The target is a TNase-like domain-containing protein from Bacteroidota, and the sequence used may be a single domain of it.

Target sequence: MQTKANKQILVRPHYEIVKVVDGDGLIVKNIFTNKEEEIRLLGIDAPELKICKKLKNDERELHLPSEFLIELGYRSFNFLKKKAKPKTNITIIQEVKNQQDRFGRTLAYIILPNGKTLNKILIQKGYAKPYNKVYCDELSLYQKLNLKAKRKKKGLYLTTDIF

Starting minibinder: MTEREFEEIMRSVEEFSRDLRRVFPGARLIVENVDPDDPRPISPRYIVELGEGGLEALIEIAAENLRRFLRRR

Folding the sequences together gives this model.
């Protein structure tokens, strides 16, 4: 069935990166209005940087110590900072049906001038895993790329099988 | 915003709308004015309807638009 429901995508040009806040989050701003917006990278999940409810859940589910998970989180954070430097111009794209998380952060793919998305780079290089608790259009692709990154021991997979 | 900035936005809107509609004929421009005393658009956004596998093509078009915008600045 080639004609089942079309996916609506919202495209928002004219943004730049202000700063990275953790391994899957960044602050961006519109270059004309200077209004800032917090982005949560859609479809991916990076380890946390500090003790919080999610980190404690990860500790239980993964059977890995919180201290180790935080160290992994800083590796993802540092990698994203290298790829997402302040003042880099970007375009935001969103799935119209999945625009914000419950904390009000913008769920988005972030397009770089080189034609790649930050989301996909993080998966390919092994610094984030697919986030499978909420559907996104790229989930199947991210799962395939994650298996390849794991097999090749990219990024965080150099020192752990899971995170 | 300056007159030059408005001209940059409008040129970008014209080019991007054209490029998008070439591949996605139903692409729509949405423009919001946040200042009631300034009718100029300040945050253009586009809605695109994708068929199967269209996101890669959309990303490519958007990245080219971004590169053209940067070359003018």
């Amino acid at each position: 069935m080639q004609t089942k429901a079309n996916k609506q995508i919202l495209v928002r040009p004219h943004y730049e990166i202000v700063k990275v806040v953790d391994g899957d989050g960044l602050i961006v701003k519109n270059i004309f209005t200077n209004k800032e917006e917090e982005i949560r990278l859609l479809g991916i999940d990076a380890p946390e940087l500090k003790i919080c409810k999610k980190l404690k859940n990860d500790e239980r589910e993964l059977h890995l110590p919180s201290e180790f998970l935080i160290e992994l989180g800083y590796r993802s954070f540092n990698f994203l900072k290298k790829k997402a430097k302040p003042k880099t111009n970007i375009t935001i794209i969103q799935e119209v049906k999945n625009q914000q998380d419950r904390f009000g952060r913008t769920l988005a793919y972030i397009i770089l001038p080189n034609g790649k998305t930050l989301n996909k780079i993080l998966i390919q290089k092994g610094y984030a895993k697919p986030y499978n608790k909420v559907y996104c259009d790229e989930l199947s692709l991210y799962q395939k790329l994650n298996l390849k990154a794991k097999r090749k021991k990219k990024g965080l997979y150099l020192t752990t099988d899971i995170f | 915003m300056t007159e030059r900035e408005f001209e940059e936005i409008m040129r970008s809107v014209e080019e991007f709308s054209r490029d998008l509609r070439r591949v996605f004929p139903g692409a729509r421009l949405i423009v919001e004015n946040v200042d009631p005393d300034d009718p100029r658009p300040i945050s253009p956004r586009y809605i695109v309807e994708l068929g199967e596998g269209g996101l890669e093509a959309l990303i490519e078009i958007a990245a080219e638009n971004l590169r053209r915008f940067l070359r003018r600045r």

All structures and binding outcomes described here are computed, and none comes from a laboratory measurement.

The first round applies I9F/L55W/R67Y to the starting design, and predicted affinity is lower. In the binder's first helix, F9 keeps the contact with target F32 and adds H14. In the second helix, W55 reaches beyond target E138, to which it now hydrogen-bonds, to target I9, I93 and Y109. Farther along, Y67 only grazes target P113, giving up the hydrogen bond that arginine made to its backbone. Binder Y46 and I59 also lose hydrophobic contacts. These losses may outweigh what the larger rings gain, though no single mutation can be blamed. The starting design remains the running best.

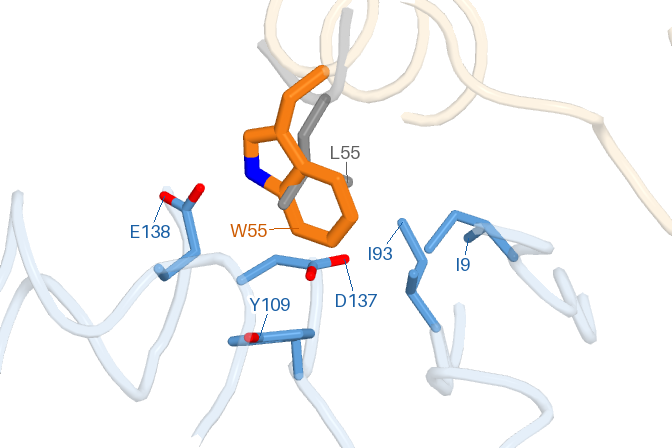
L55W is shown near target I9, I93, Y109 and E138, with the old side chain in gray, the new one in orange and target residues in blue. In every panel, a dashed line is a polar contact in that particular model; the discussion ignores those that don't recur across predictions.

Round 2 tries E60R in the second helix and leaves predicted affinity essentially unchanged. Neither glutamate nor arginine holds a lasting contact with the target here, which probably explains why reversing the charge matters so little. The mutation is not kept.

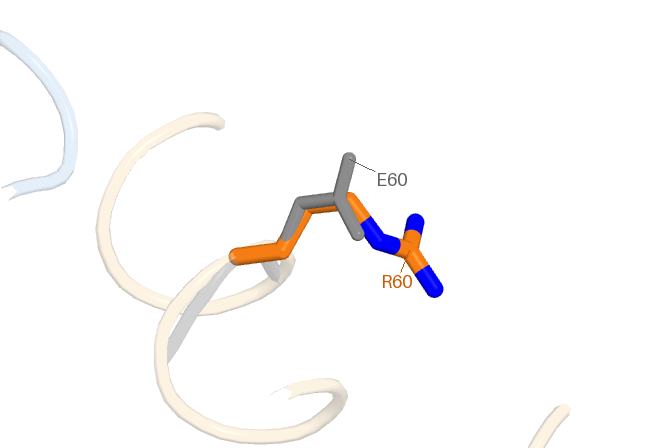
E60R is shown with no target residue near enough to draw.

With I9L/F69I/L70F, round 3 yields a predicted binder about as good as the running best. Binder L9 touches target I31 as well as F32. Near the end of the second helix, however, I69 gives up the phenylalanine's packing against target H14, I31 and F32, and F70 lets go of target N89 and P113. Binder V13 meanwhile settles against target H14 and F32, so the first helix may be making up for what the second loses. None of these mutations is retained.

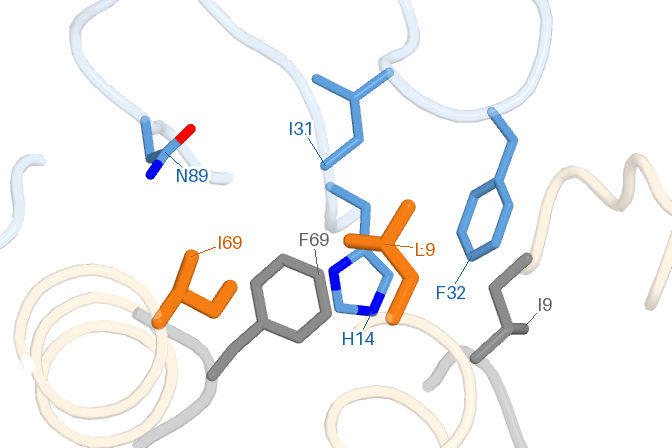
F69I and I9L are shown with target H14, I31, F32 and N89.

Round 4 introduces L55R/A63V/L70R, all in the second helix, with no real change in predicted affinity. R55 forms a salt bridge with target E138 and lies against Y109. V63, like the alanine before it, only skims the target loop around P113, while R70 loosens the leucine's hold on target N89 and P113. The new charge pair may be offset by lost packing, or be worth little in competition with water. The starting design stays in place.

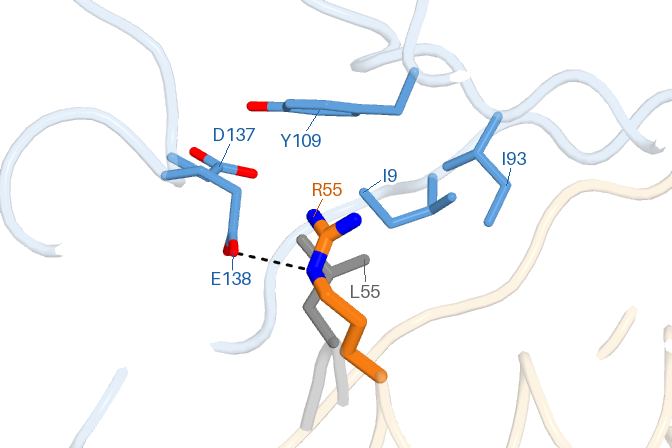
L55R is shown among target I9, I93, Y109, D137 and E138.

Round 5 makes the single mutation I42V, and the result is a better predicted binder. Position 42 lies in the binder's second strand, where isoleucine rests against target T33. Valine, shorter by one carbon, makes only slight contact with target F32. Elsewhere, binder E56 gains a salt bridge to target K120 but also nears the like-charged E138. The local contacts do not explain the gain, although a smaller side chain that is still β-branched might let the strand sit more comfortably. The I42V design becomes the running best.

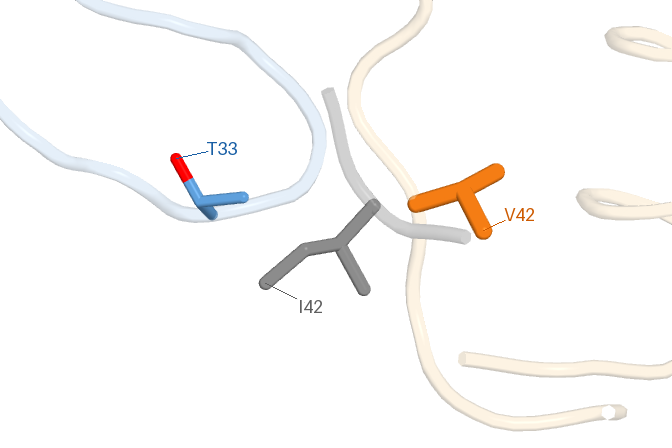
I42V is shown beside target T33.

In round 6, P41A makes little difference to predicted affinity. The residue sits in the loop just before the second strand, and neither proline nor alanine engages the target consistently. The rigidity of proline seems dispensable here, but removing it brings no benefit, and the running best is unchanged.

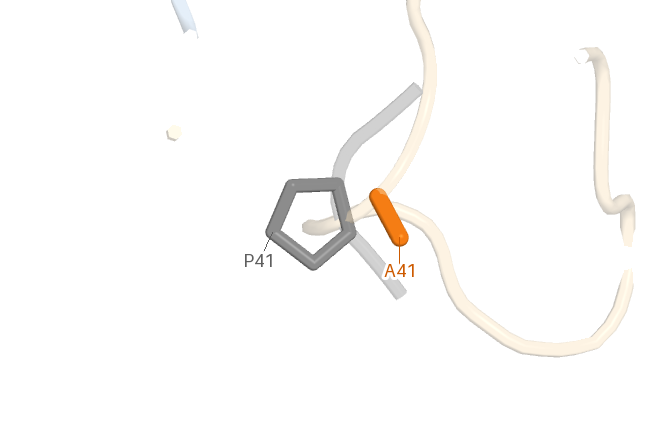
P41A is shown without target residues, as none lies close enough.

Y46S, in round 7, gives a poorer predicted binder. Binder Y46 belongs to the second strand, which pairs with a target strand through backbone hydrogen bonds. Serine preserves the backbone bond to target V11 but cannot replace the ring that covers V11 and P13. Strand pairing alone therefore appears insufficient at this position, with the side chain contributing by burying nonpolar surface. Tyrosine stays.

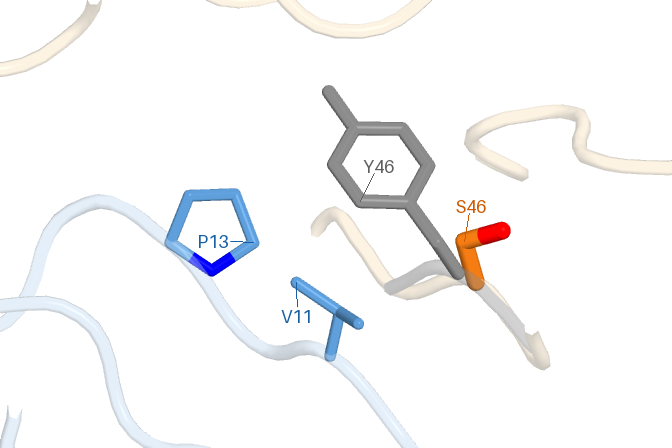
Y46S is shown with target V11 and P13.

Round 8 combines F16L/P41A/S43R, and predicted affinity is higher. In the first helix, L16 contacts target P13, whereas the phenylalanine in the running best touches V11. A41 brushes target T33, and R43, in the second strand, trades the serine's hydrogen bond to target N30 for glancing contact with Y15 and N30. Binder F6 now meets target F32, and binder I9 extends to H14 and I31, which suggests that the first helix fits more closely against this patch.

P41A was neutral alone, so the gain probably involves one or both of the other mutations, but their shares cannot be separated. All three are carried forward with I42V as the new running best.

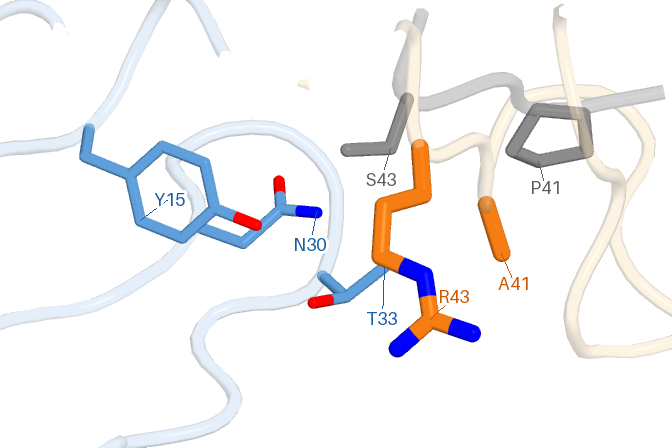
S43R and P41A are shown near target Y15, N30 and T33.

Round 9 tests V13R, and predicted affinity is far lower. Valine at this first-helix position touches target H14 and F32 only lightly, and arginine finds no stable partner. The damage extends to other residues: binder S12 loses a hydrogen bond to target H14, and binder V42 loses both its backbone hydrogen bond to target N30 and its contact with F32. A long, charged side chain probably cannot fit here without disturbing its neighbours, a reminder that a residue with little direct contact can still be hard to replace. V13 is retained.

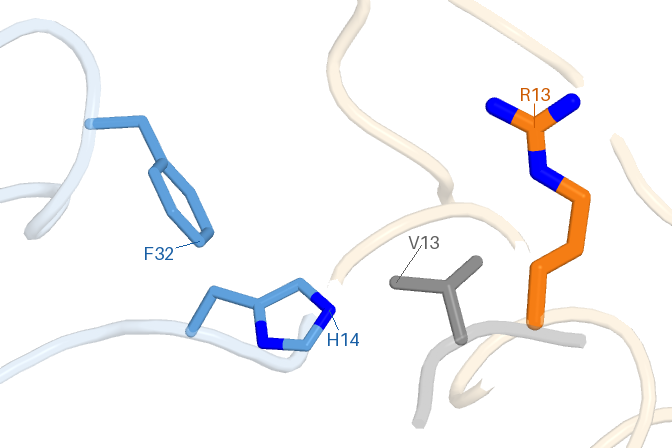
V13R is shown with target H14 and F32.

The mutations of round 10, V42W/L50M/L55H, produce a much poorer predicted binder. M50, in the second strand, preserves the leucine's backbone bond to target K7 and its contact with target I9. H55 stays against target E138 and adds Y109. W42, in contrast, loses the valine's interactions with target N30 and F32, and binder F6 and M10 also come away from F32. The bulky tryptophan is the likeliest cause, though it is not tested alone. The set is discarded.

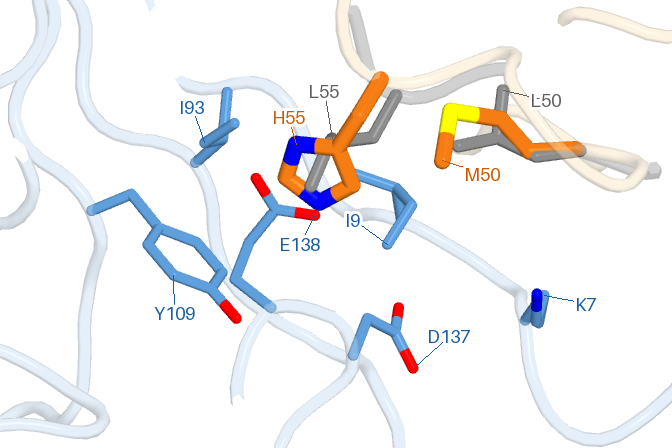
L55H and L50M are shown with target K7, I9, I93, Y109 and E138.

Round 11 changes only one residue, L55F, and predicted affinity holds level. The ring adds target I93 and Y109 to the leucine's contact with E138, but binder L58 and I59 both lose touch with I93. Phenylalanine seems to take over surface that its neighbours in the helix already covered, so little is gained overall. The running best keeps L55.

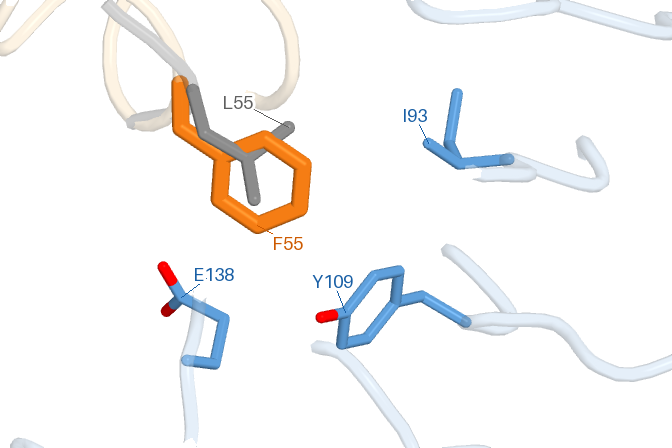
L55F is shown against target I93, Y109 and E138.

In round 12, V42D/Y46Q/E49D leaves predicted affinity much lower. All three positions lie in the second strand. D42 loses the interactions with target N30 and F32 and merely grazes T33. Q46 keeps the backbone bond to target V11 but, like serine earlier, fails to cover V11 and P13. The shorter D49 retains only faint contact with target Q8 and K7. Polar groups are poor substitutes for hydrophobic packing, and aspartate is also a weak strand former, so several effects may add up. None of the mutations is adopted.

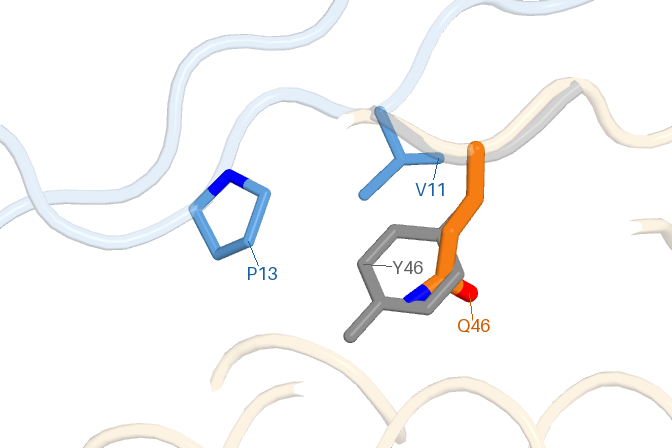
Y46Q is shown beside target V11 and P13.

Round 13 tries I47T in the same strand, and the design is a poorer predicted binder. Isoleucine lies loosely alongside target Q8, I9 and L10, while threonine makes firmer contact with Q8, so the contacts do not account for the decline. The two side chains are both β-branched, and one possibility is that the larger, nonpolar isoleucine better supports the binder's own structure. It remains in the running best.

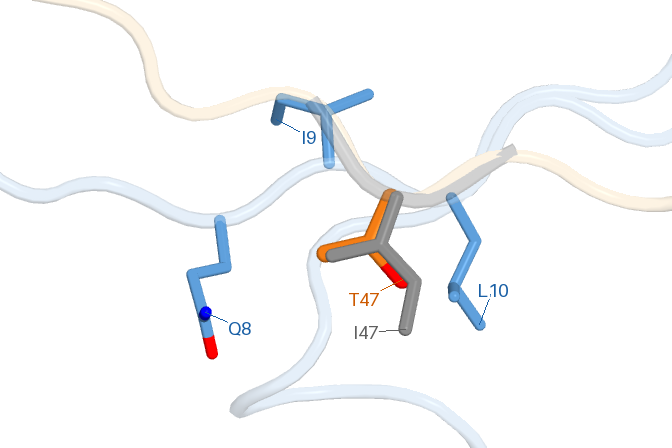
I47T is shown with target Q8, I9 and L10.

Predicted affinity is about the same after I9V/I47L/V48I in round 14. Binder V9 reaches target H14, I31 and F32 just as isoleucine does. In the second strand, L47 remains in light contact with the target, and I48 keeps the backbone bond to target I9. These swaps preserve hydrophobic character and the main interactions, which is probably why they are tolerated together. They are not carried forward.

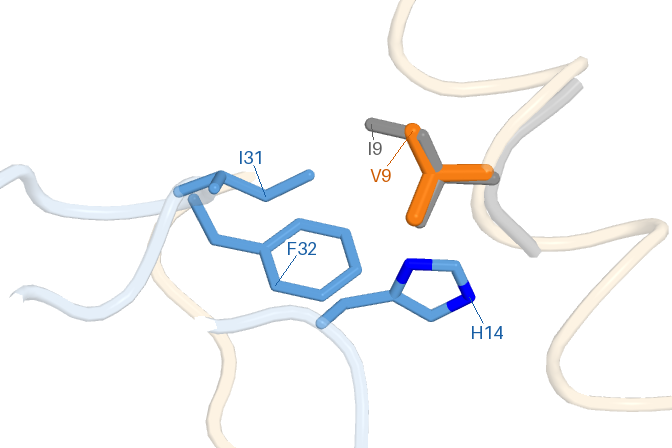
I9V is shown near target H14, I31 and F32.

Round 15 shortens a second-helix side chain with L58A, and predicted affinity scarcely moves. Leucine nestles against target I9, V11 and I93, whereas alanine only just reaches I9 and I93. Binder V48 and L55 both pick up contact with target I9 and may compensate for the missing bulk. A well-packed residue is thus not always essential, though with nothing gained, L58 stays.

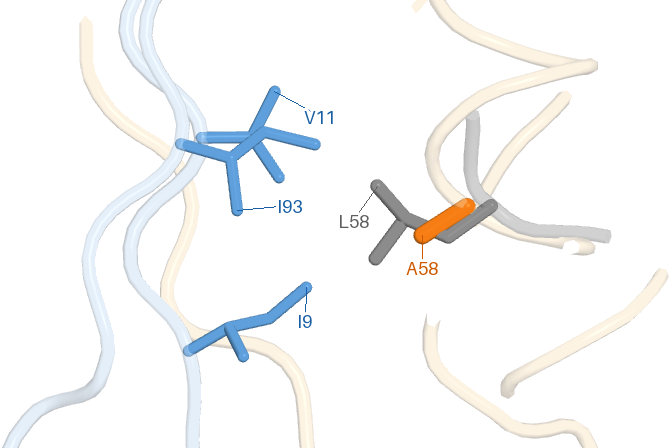
L58A is shown with target I9, V11 and I93.

A41M, in round 16, gives neither a better nor a poorer predicted binder. Methionine extends from the loop to lie against target T33, which alanine only brushes. A flexible side chain resting on a small polar residue probably buries too little to matter, in keeping with the earlier indifference to proline or alanine here. The running best keeps A41.

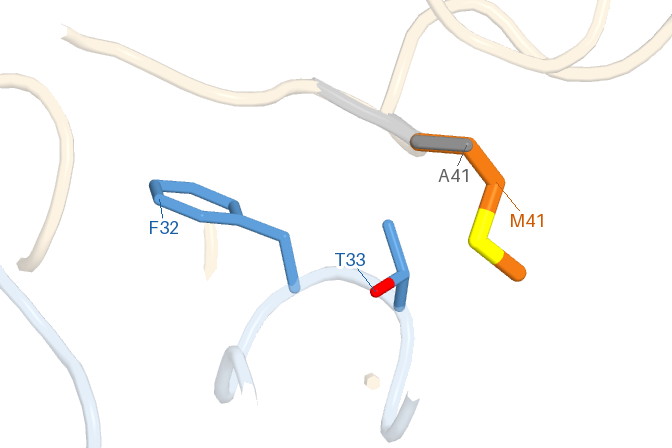
A41M is shown beside target F32 and T33.

Round 17 makes P44A, and predicted affinity is lower. In the second strand, proline fits against target P13 and F32, while alanine has only weak contact with target V11, R12 and P13. Binder V42 also loses its backbone hydrogen bond to target N30. Unlike the proline at position 41, this one seems to supply both packing and a backbone shape that positions its neighbours, and it is retained.

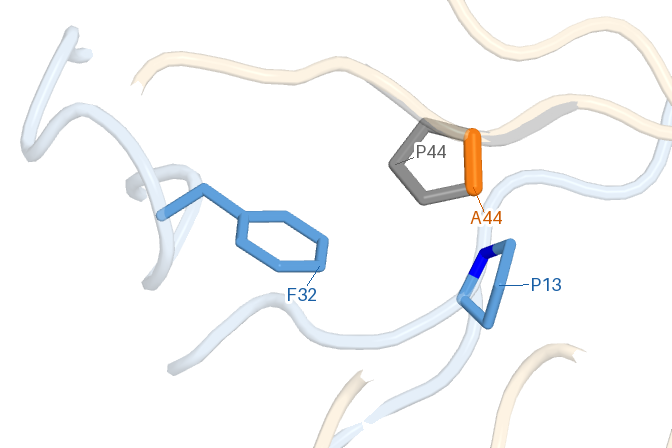
P44A is shown with target P13 and F32.

Round 18 applies V42Y/L66F/L70P and gives a poorer predicted binder. Y42 preserves the interactions with target N30 and F32, so a large ring does not necessarily break them. In the second helix, F66 adds target T91, I111 and L112 to the leucine's contacts with N89, I90 and P113. P70, however, loses target N89 and P113, and binder R67 loses its hydrogen bond to the P113 backbone, although binder R71 gains one to N89. Proline lacks the amide hydrogen needed within a helix and may distort this end, but the combination leaves the cause uncertain. These mutations are dropped.

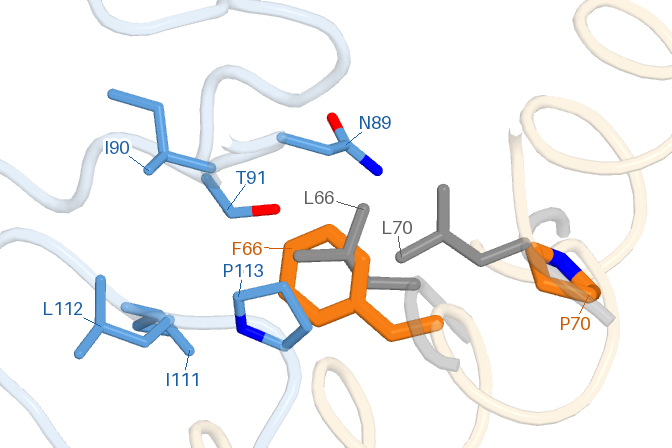
L66F and L70P are shown with target N89, I90, T91, I111, L112 and P113.

The best design overall is the one from round 8, carrying F16L/P41A/I42V/S43R. It is a better predicted binder than the starting design, and its interface is modelled with confidence.

Final sequence: MTEREFEEIMRSVEELSRDLRRVFPGARLIVENVDPDDPRAVRPRYIVELGEGGLEALIEIAAENLRRFLRRR

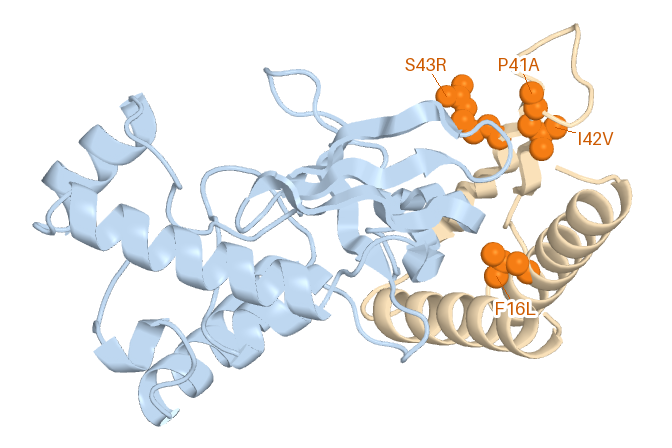
The whole final complex is shown with the target in pale blue, the binder in pale orange and the side chains that differ from the start as orange spheres.

Against this target, the predictions favor a binder strand whose positions 46, 48 and 50 form backbone hydrogen bonds with target V11, I9 and K7. That pairing does best with supporting side chains: an aromatic Y46 over target V11 and P13, proline at 44 against target P13 and F32, a hydrophobic residue at 47, and valine at 42 beside target N30 and F32. On the first helix, they favor hydrophobic residues around target H14, I31 and F32, including an aliphatic residue at binder position 9 and the small V13. L16 and R43 belong to the best design, though their individual value is unknown.

The second helix covers target I93, I111 and the region of N89 and P113 with binder I59, L66 and L70, while R67 bonds to the target backbone. Binder positions 41, 55, 58 and 60 tolerate the single substitutions tried, and extra contacts at 41 or 55 bring no predicted gain. The predictions argue against arginine at 13, alanine at 44, a small polar residue at 46 and threonine at 47. Tryptophan or aspartate at 42 and proline at 70 are also suspect, although these are seen only in combination with other mutations.